# Substitutions in a minibinder against a tetratricopeptide repeat protein

The target is a tetratricopeptide repeat protein from Oceanospirillaceae.

Target sequence: MAADNGSTRALSVYGHLLHFRGEDVQNKIQGAIYLQRAADQGDMKAQYQMGRVFEDGFEHYFQPNAEKSYHYYAAAAGQGHQLAIRRLIEANEKGELGIEVNEQEAERWSQALPDLPSAR

Starting binder sequence: SNEEAALRATIAELLRILAALTDREEELIAEGPGENKEKLKAIEKKKDALLRKIRKLEKEVEELQ

Structure prediction before any mutation:
């Protein structure tokens, strides 16, 4: 609740730090809970991190879940998160995260990267 | 209580500082992390100290409830 007033951004930043640098597993789990809350409020960086949390799972609290992982990565990618975009390209090229290979979708995401020329 | 409100205000301020440090960290990485390695290390240490302080204050708020 203290992080509420700091906005979605503050919740995302604190959640990230607590998740990666917390003193023990319970603090790290709480960090991921804060990150999920920020991600659901639209924070792009928290969405990317929750994609990773659901891809790998975290302790006995977050179970691996390919569908949720893809969902969060796609939300971050839709906001321009470059690492999320690259993960979606790979997932669509290789059929990972619970989807079948989709080269057209991989190409669509490749066009969203800032270093690529417009494909039209 | 007045004490609880003061603790929550302190937590909010520390969270603002933490967010600002994180923004600065991102700027330094974008400039080229190799040239900013010592600055990035200093920021990481400050963020770790802030994390510990914020957690302590959160526990104090819980104890007042």
């Amino acid at each position: 609740m203290a992080a509420d007033n700091g906005s979605t951004r503050a919740l995302s930043v604190y959640g990230h730090l607590l998740h990666f640098r917390g003193e023990d597993v319970q603090n790290k789990i709480q960090g991921a809970i804060y990150l999920q809350r920020a991600a659901d409020q639209g924070d792009m960086k928290a969405q990317y991190q929750m994609g990773r949390v659901f891809e790998d799972g975290f302790e006995h609290y977050f179970q691996p879940n390919a569908e949720k992982s893809y969902h969060y990565y796609a939300a971050a990618a839709g906001q321009g998160h470059q690492l999320a975009i690259r993960r979606l390209i790979e997932a669509n090229e290789k059929g990972e995260l619970g989807i079948e290979v989709n080269e057209q979708e991989a190409e669509r995401w490749s066009q969203a990267l800032p270093d690529l020329p417009s494909a039209r | 209580s007045n004490e609880e409100a003061a603790l929550r205000a302190t937590i909010a301020e520390l969270l603002r500082i933490l967010a600002a440090l994180t923004d600065r960290e991102e700027e330094l990485i974008a400039e080229g992390p190799g040239e900013n390695k010592e600055k990035l290390k200093a920021i990481e240490k400050k963020k770790d100290a802030l994390l510990r302080k914020i957690r302590k204050l959160e526990k104090e708020v819980e104890e007042l409830q």

All structures and outcomes here come from computation, and none is measured experimentally.

## Design 1

Q: What does K47Q, in the binder's second helix, do to the starting design?

A: It is predicted to boost binding greatly. Lysine lies against target L17; glutamine keeps that contact and also rests against target R21, hydrogen bonding to it. A neutral, polar side chain probably suits this arginine better than another positive charge. Although binder E44 loses its salt bridge to R21 and binder L51 leaves target L18, this becomes the working design.

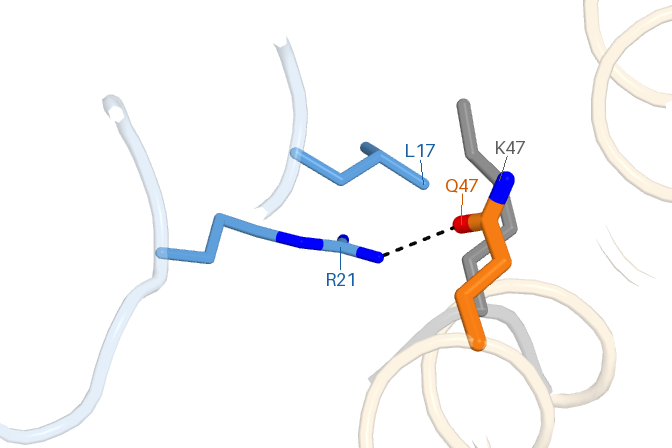
K47Q beside target L17 and R21, with the old side chain gray, the new one orange and target residues blue. Only one of the repeated predictions is pictured each time, with dashes for its possible hydrogen bonds; the text counts only contacts that most of the models share.

## Design 2

Q: How does the charge reversal E44R, in the second helix, fare?

A: It scores below the working design. Glutamate only grazes target R21, whereas arginine brings a like charge close to it. Repulsion is the likely cost, even though binder L51 regains contact with target L18. E44 stays.

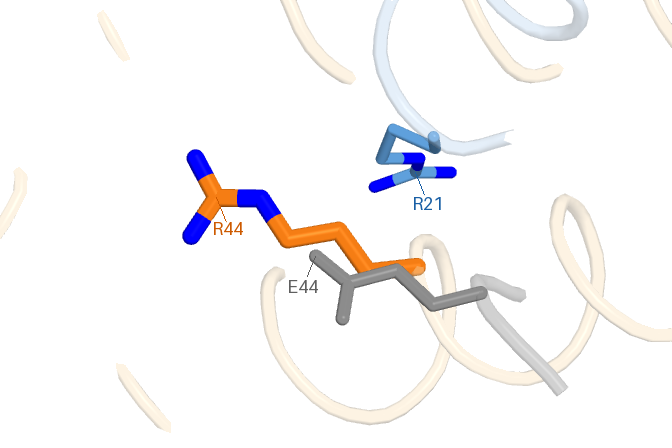
E44R with target R21.

## Design 3

Q: What happens with L15R in the first helix?

A: It is expected to reduce affinity sharply. Leucine sits against the ring of target Y14, while the arginine variant cannot be placed reliably on the target. Its contacts are therefore unknown, but a charge plausibly suits this nonpolar contact poorly. L15 is retained.

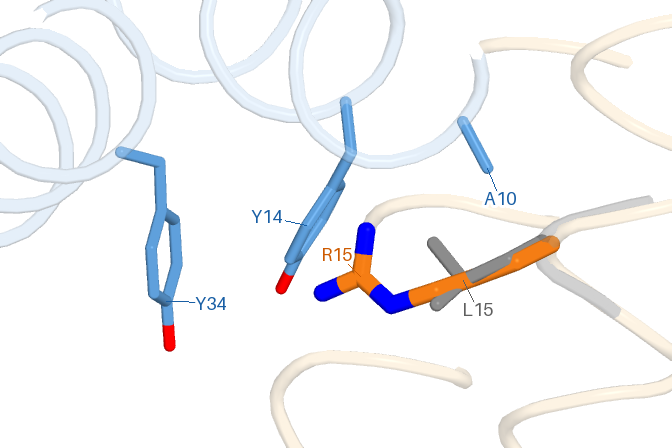
L15R laid onto the earlier design's pose, with target A10, Y14 and Y34.

## Design 4

Q: How does an aromatic side chain, E44Y, compare?

A: This design scores far below the working design. Unlike the glancing glutamate, tyrosine lies against target R21 and forms a backbone hydrogen bond with it, but the binder shifts. Binder T22 trades target V13 for H16 and L17, and binder D23 gains a salt bridge to target K45. Binder L18 and I54 both leave target Y14, which may outweigh the gains. The substitution is dropped.

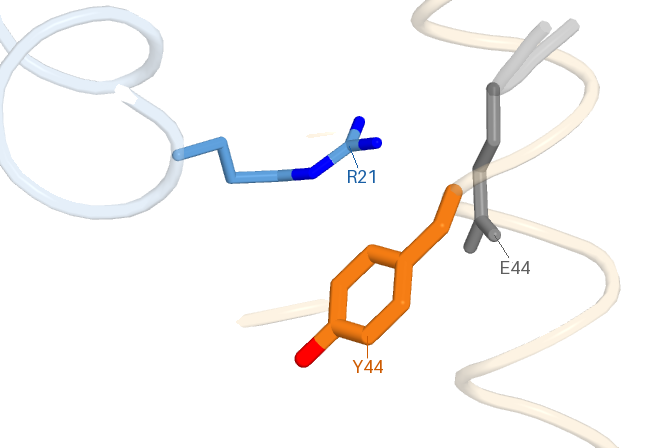
E44Y beside target R21.

## Design 5

Q: What is the effect of D23W in the first helix?

A: It is predicted to diminish binding severely. Aspartate forms a salt bridge with target R9, and with tryptophan no dependable binding arrangement emerges. Losing the charge pair, adding bulk, or both could be responsible. The binder keeps D23.

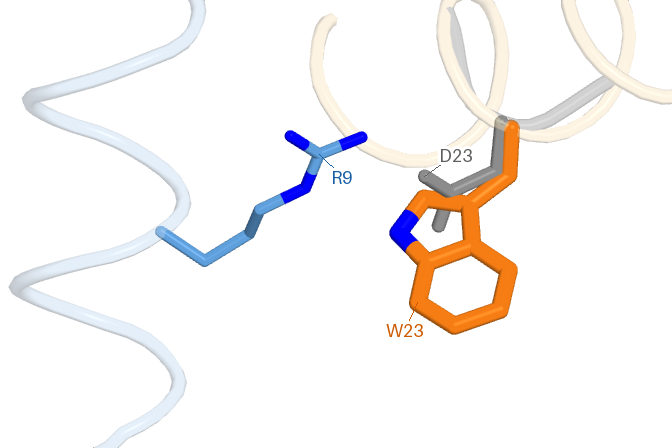
D23W overlaid on the earlier design's pose, with target R9.

## Design 6

Q: What follows from E58K, toward the end of the second helix?

A: The variant scores far below the working design and is set aside. Glutamate hydrogen bonds to target Y14 and Y34 and rests against Y14. With lysine, the binder's placement is uncertain. Lysine cannot accept hydrogen bonds from tyrosine hydroxyls as a carboxylate can, which may explain the loss.

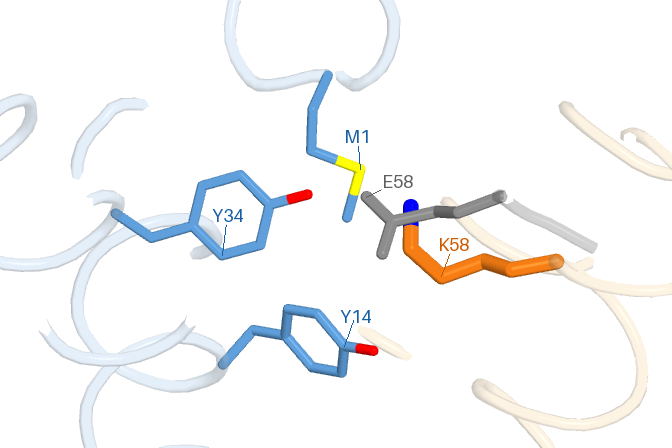
E58K with target M1, Y14 and Y34.

## Design 7

Q: What does the nonpolar exchange L15F do?

A: It is expected to reduce affinity greatly. Phenylalanine keeps leucine's contact with target Y14 and adds target A10, so the contacts alone do not explain the result. The larger, rigid ring may simply fit less comfortably. Leucine stays.

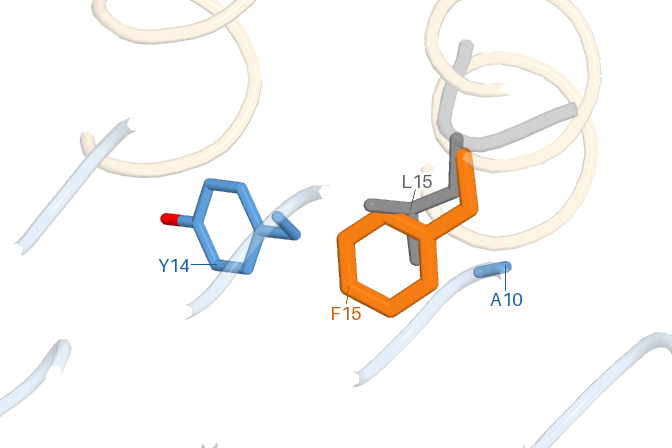
L15F next to target A10 and Y14.

## Design 8

Q: How does L51V, a smaller side chain in the second helix, fare?

A: It is expected to enhance affinity. Leucine touches target Y14 and L17 in the working design; valine touches both and also target L18. Its compact, branched shape may settle more neatly into this hydrophobic patch. The working design now carries K47Q+L51V.

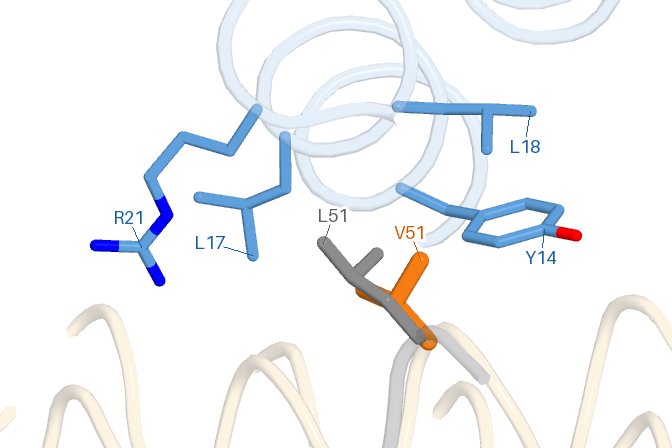
L51V among target Y14, L17, L18 and R21.

## Design 9

Q: What does L15R do in this new background?

A: It scores far below the working design. Leucine leans on target Y14, but arginine finds no lasting partner and the binder moves. Binder L18, A19 and T22 leave target Y14, A10 and V13, respectively. Instead, T22 meets target H16 and L17, and binder E25 hydrogen bonds to H16. Leucine, which is kept, seems to help hold the first helix in register.

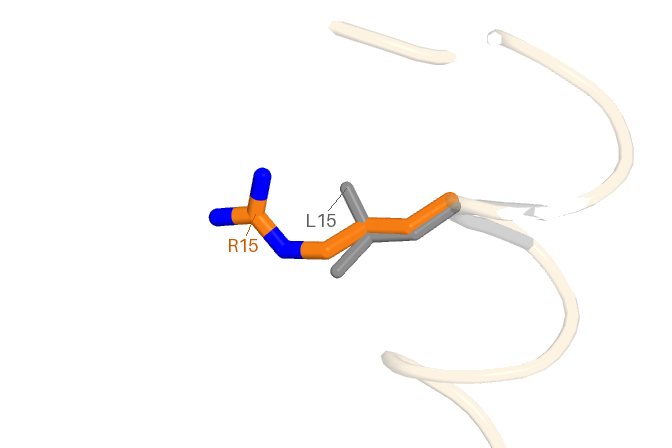
L15R with the old binder laid onto the new pose and no target residue near enough to draw.

## Design 10

Q: What comes of swapping isomers with I54L in the second helix?

A: Predicted binding is essentially unchanged. Either side chain lies against target Y14, suggesting that the exact branching matters little here. Binder Q47 loses its close packing with target R21, and the working design keeps I54.

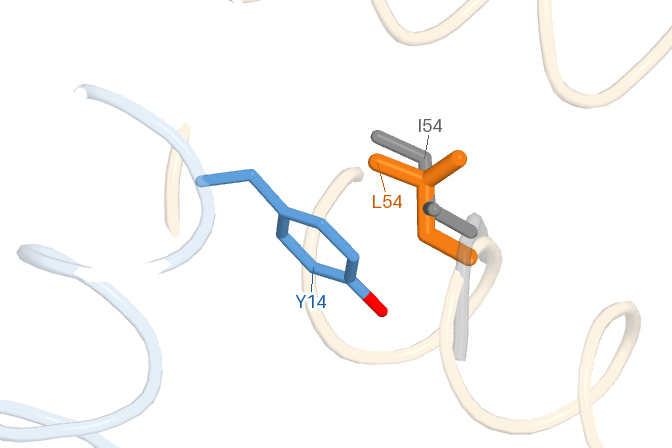
I54L against target Y14.

## Design 11

Q: How does R52Y, also in the second helix, compare?

A: It scores about level with the working design. Arginine and tyrosine both rest against E23 in a target loop, so this contact apparently does not depend on a positive charge. R52 remains.

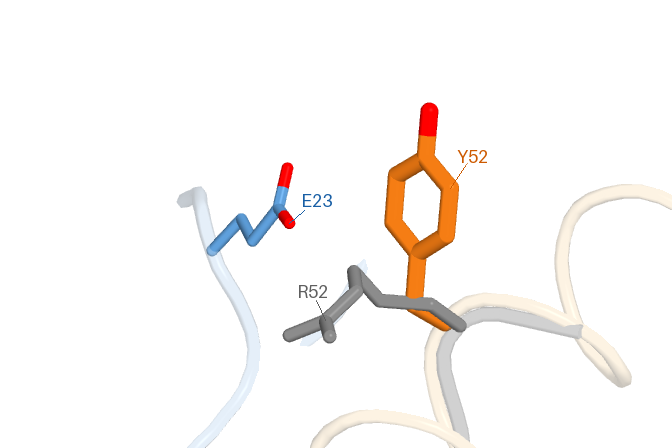
R52Y beside target E23.

## Design 12

Q: What happens when T22W adds bulk to the first helix?

A: Expected affinity stays about the same. Threonine touches target V13, and tryptophan extends that contact to target H16 and L17. Binder E44 gains a backbone hydrogen bond with target R21, while binder Q47 stops packing against it. The broader contact brings no evident net benefit, so T22 stays.

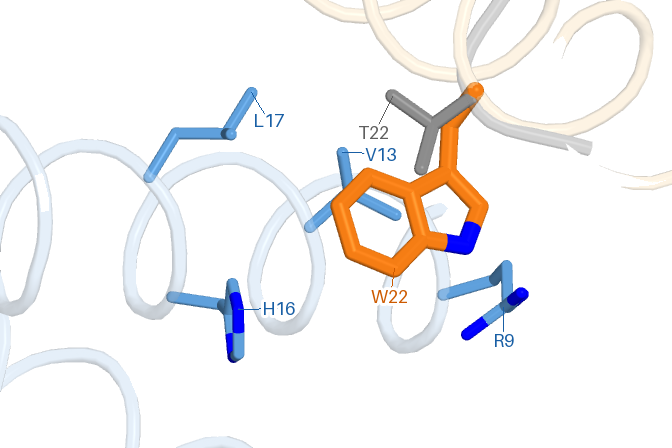
T22W with target R9, V13, H16 and L17.

## Design 13

Q: What does E58K do now that the binder has V51?

A: It is again predicted to diminish binding greatly. Lysine still touches target Y14 but loses glutamate's hydrogen bonds to target Y14 and Y34 and its packing against Y34. Binder R55 also loses a backbone hydrogen bond with Y14, and binder Q47 and R52 no longer nestle against target R21 and E23, respectively. The disruption appears to spread along the helix, and E58 is retained.

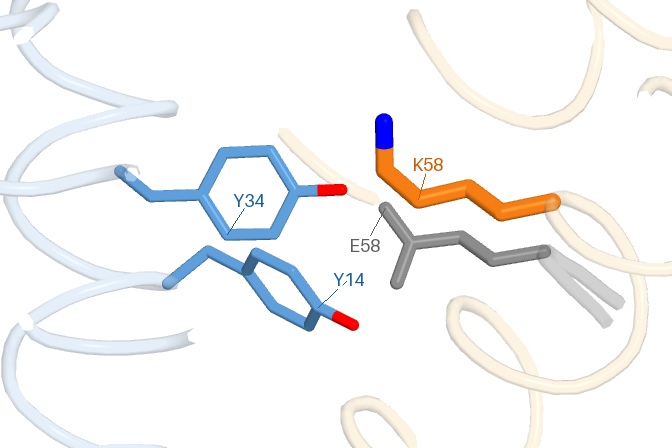
E58K beside target Y14 and Y34.

## Design 14

Q: How does a neutral amide at the same position, E58N, fare?

A: It scores far below the working design. Asparagine only brushes target Y14 and Y34, where glutamate forms hydrogen bonds. Binder Q47's packing with target R21 and binder R55's backbone bond with Y14 also disappear. Avoiding a positive charge is apparently insufficient: glutamate's reach and its carboxylate may both matter. Glutamate stays.

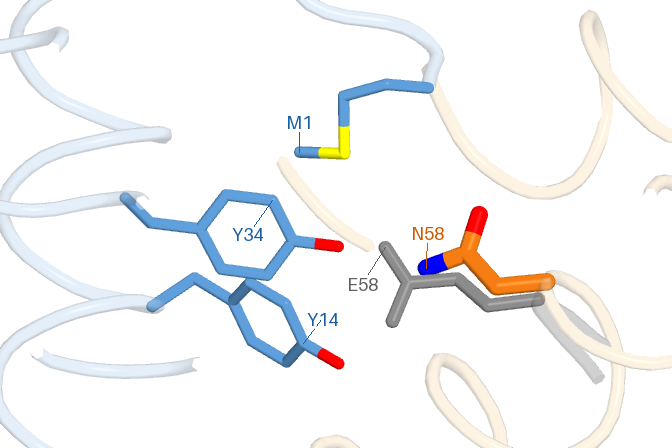
E58N with target M1, Y14 and Y34.

## Design 15

Q: What is the effect of A19F in the first helix?

A: This substitution is expected to reduce affinity sharply. Alanine fits against target A10, whereas phenylalanine lies against target R9 and V13, and binder D23 loses its salt bridge to R9. The ring probably crowds that charge pair apart. A19 is kept.

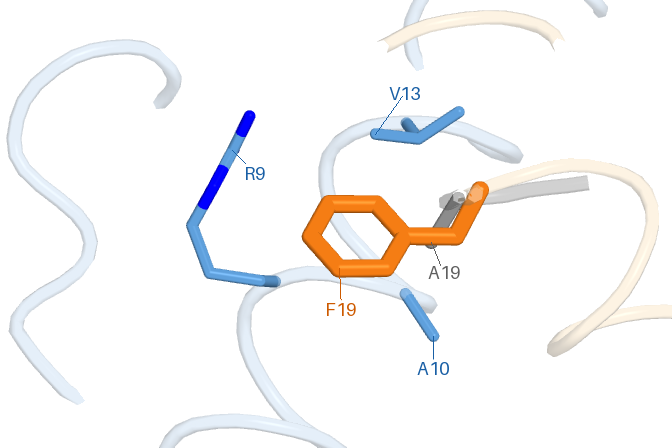
A19F among target R9, A10 and V13.

## Design 16

Q: What does shortening an acidic side chain with E44D do?

A: It leaves predicted binding about where it is. Aspartate forms a salt bridge with target R21, which glutamate scarcely reaches, but binder Q47 loses its packing against the same arginine. The changes may cancel, and the substitution is not carried forward.

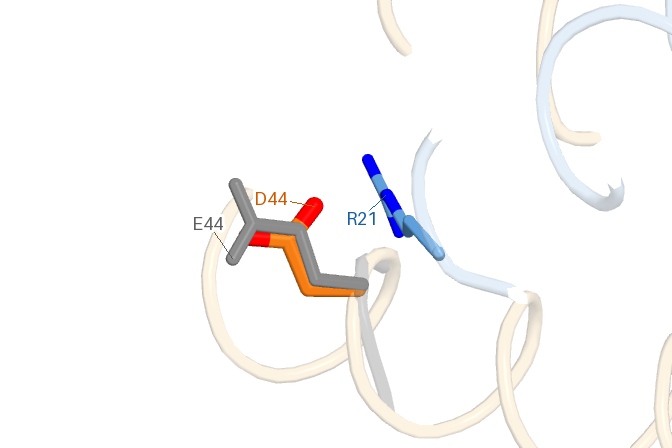
E44D next to target R21.

## Design 17

Q: How does E44Y behave alongside the binder's V51?

A: It scores about the same as the working design and is not adopted. Tyrosine, like glutamate, merely skims target R21. The large penalty in design 4 may therefore reflect the binder's shift in that background more than any general intolerance of tyrosine here.

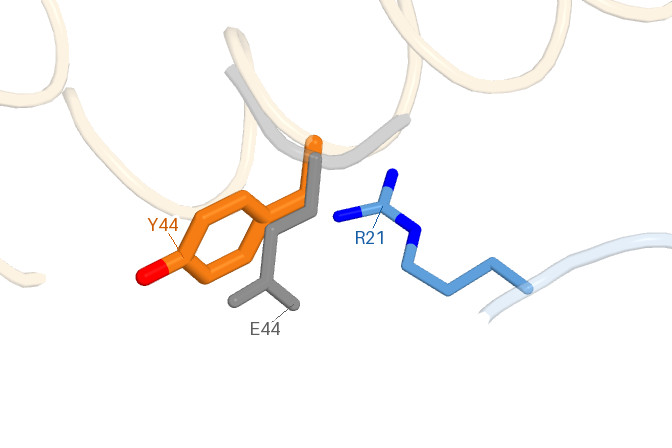
E44Y with target R21.

## Design 18

Q: What happens with V51E in the second helix?

A: It is predicted to diminish binding severely. Valine sits among target Y14, L17 and L18, while the glutamate variant yields no trustworthy complex. Burying a charge in this hydrophobic patch is the likely problem. V51 stays.

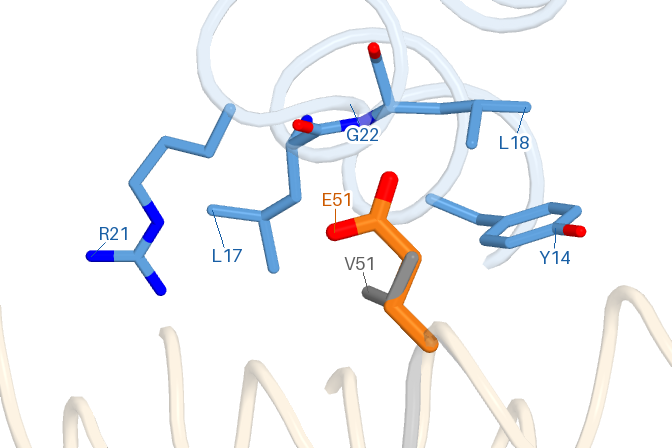
V51E laid onto the earlier design's pose, with target Y14, L17, L18, R21 and G22.

## What this target wants from a binder

The best design overall is design 8, K47Q+L51V, which scores far above the starting design.

Final binder sequence: SNEEAALRATIAELLRILAALTDREEELIAEGPGENKEKLKAIEKKQDALVRKIRKLEKEVEELQ

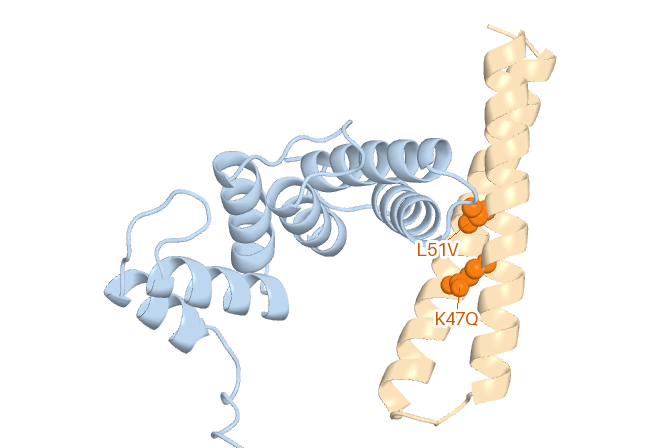
The whole final complex, with the target pale blue, the binder pale orange and side chains that differ from the start as orange spheres.

The predictions favor a core of modest aliphatic side chains over target V13, Y14, L17 and L18, supplied by binder L15, L18, V51 and I54. Fit appears to matter more than size: leucine is preferred to phenylalanine at binder position 15, and valine to leucine at 51. A small alanine at 19 sits against target A10 and seems to leave room for the neighboring salt bridge.

Around this core, the predictions favor well-matched polar groups. Binder E58 offers a long, acidic hydrogen bond acceptor to target Y14 and Y34, and binder Q47 offers a neutral amide to target R21. Binder D23 pairs with target R9. The final model also has salt bridges from binder E26 to target R9 and K45 and from binder D48 to target R21, plus hydrogen bonds from binder R55 to target Y14 and N27, though no substitution tests those positions.

Binder positions 22, 52 and 54 tolerate the replacements tried without gaining from them, and tyrosine at 44 depends on the background. The predictions favor avoiding charge at 15 or 51, bulky rings at 15, 19 or 23, a positive charge at 44 beside target R21, and the loss of glutamate at 58.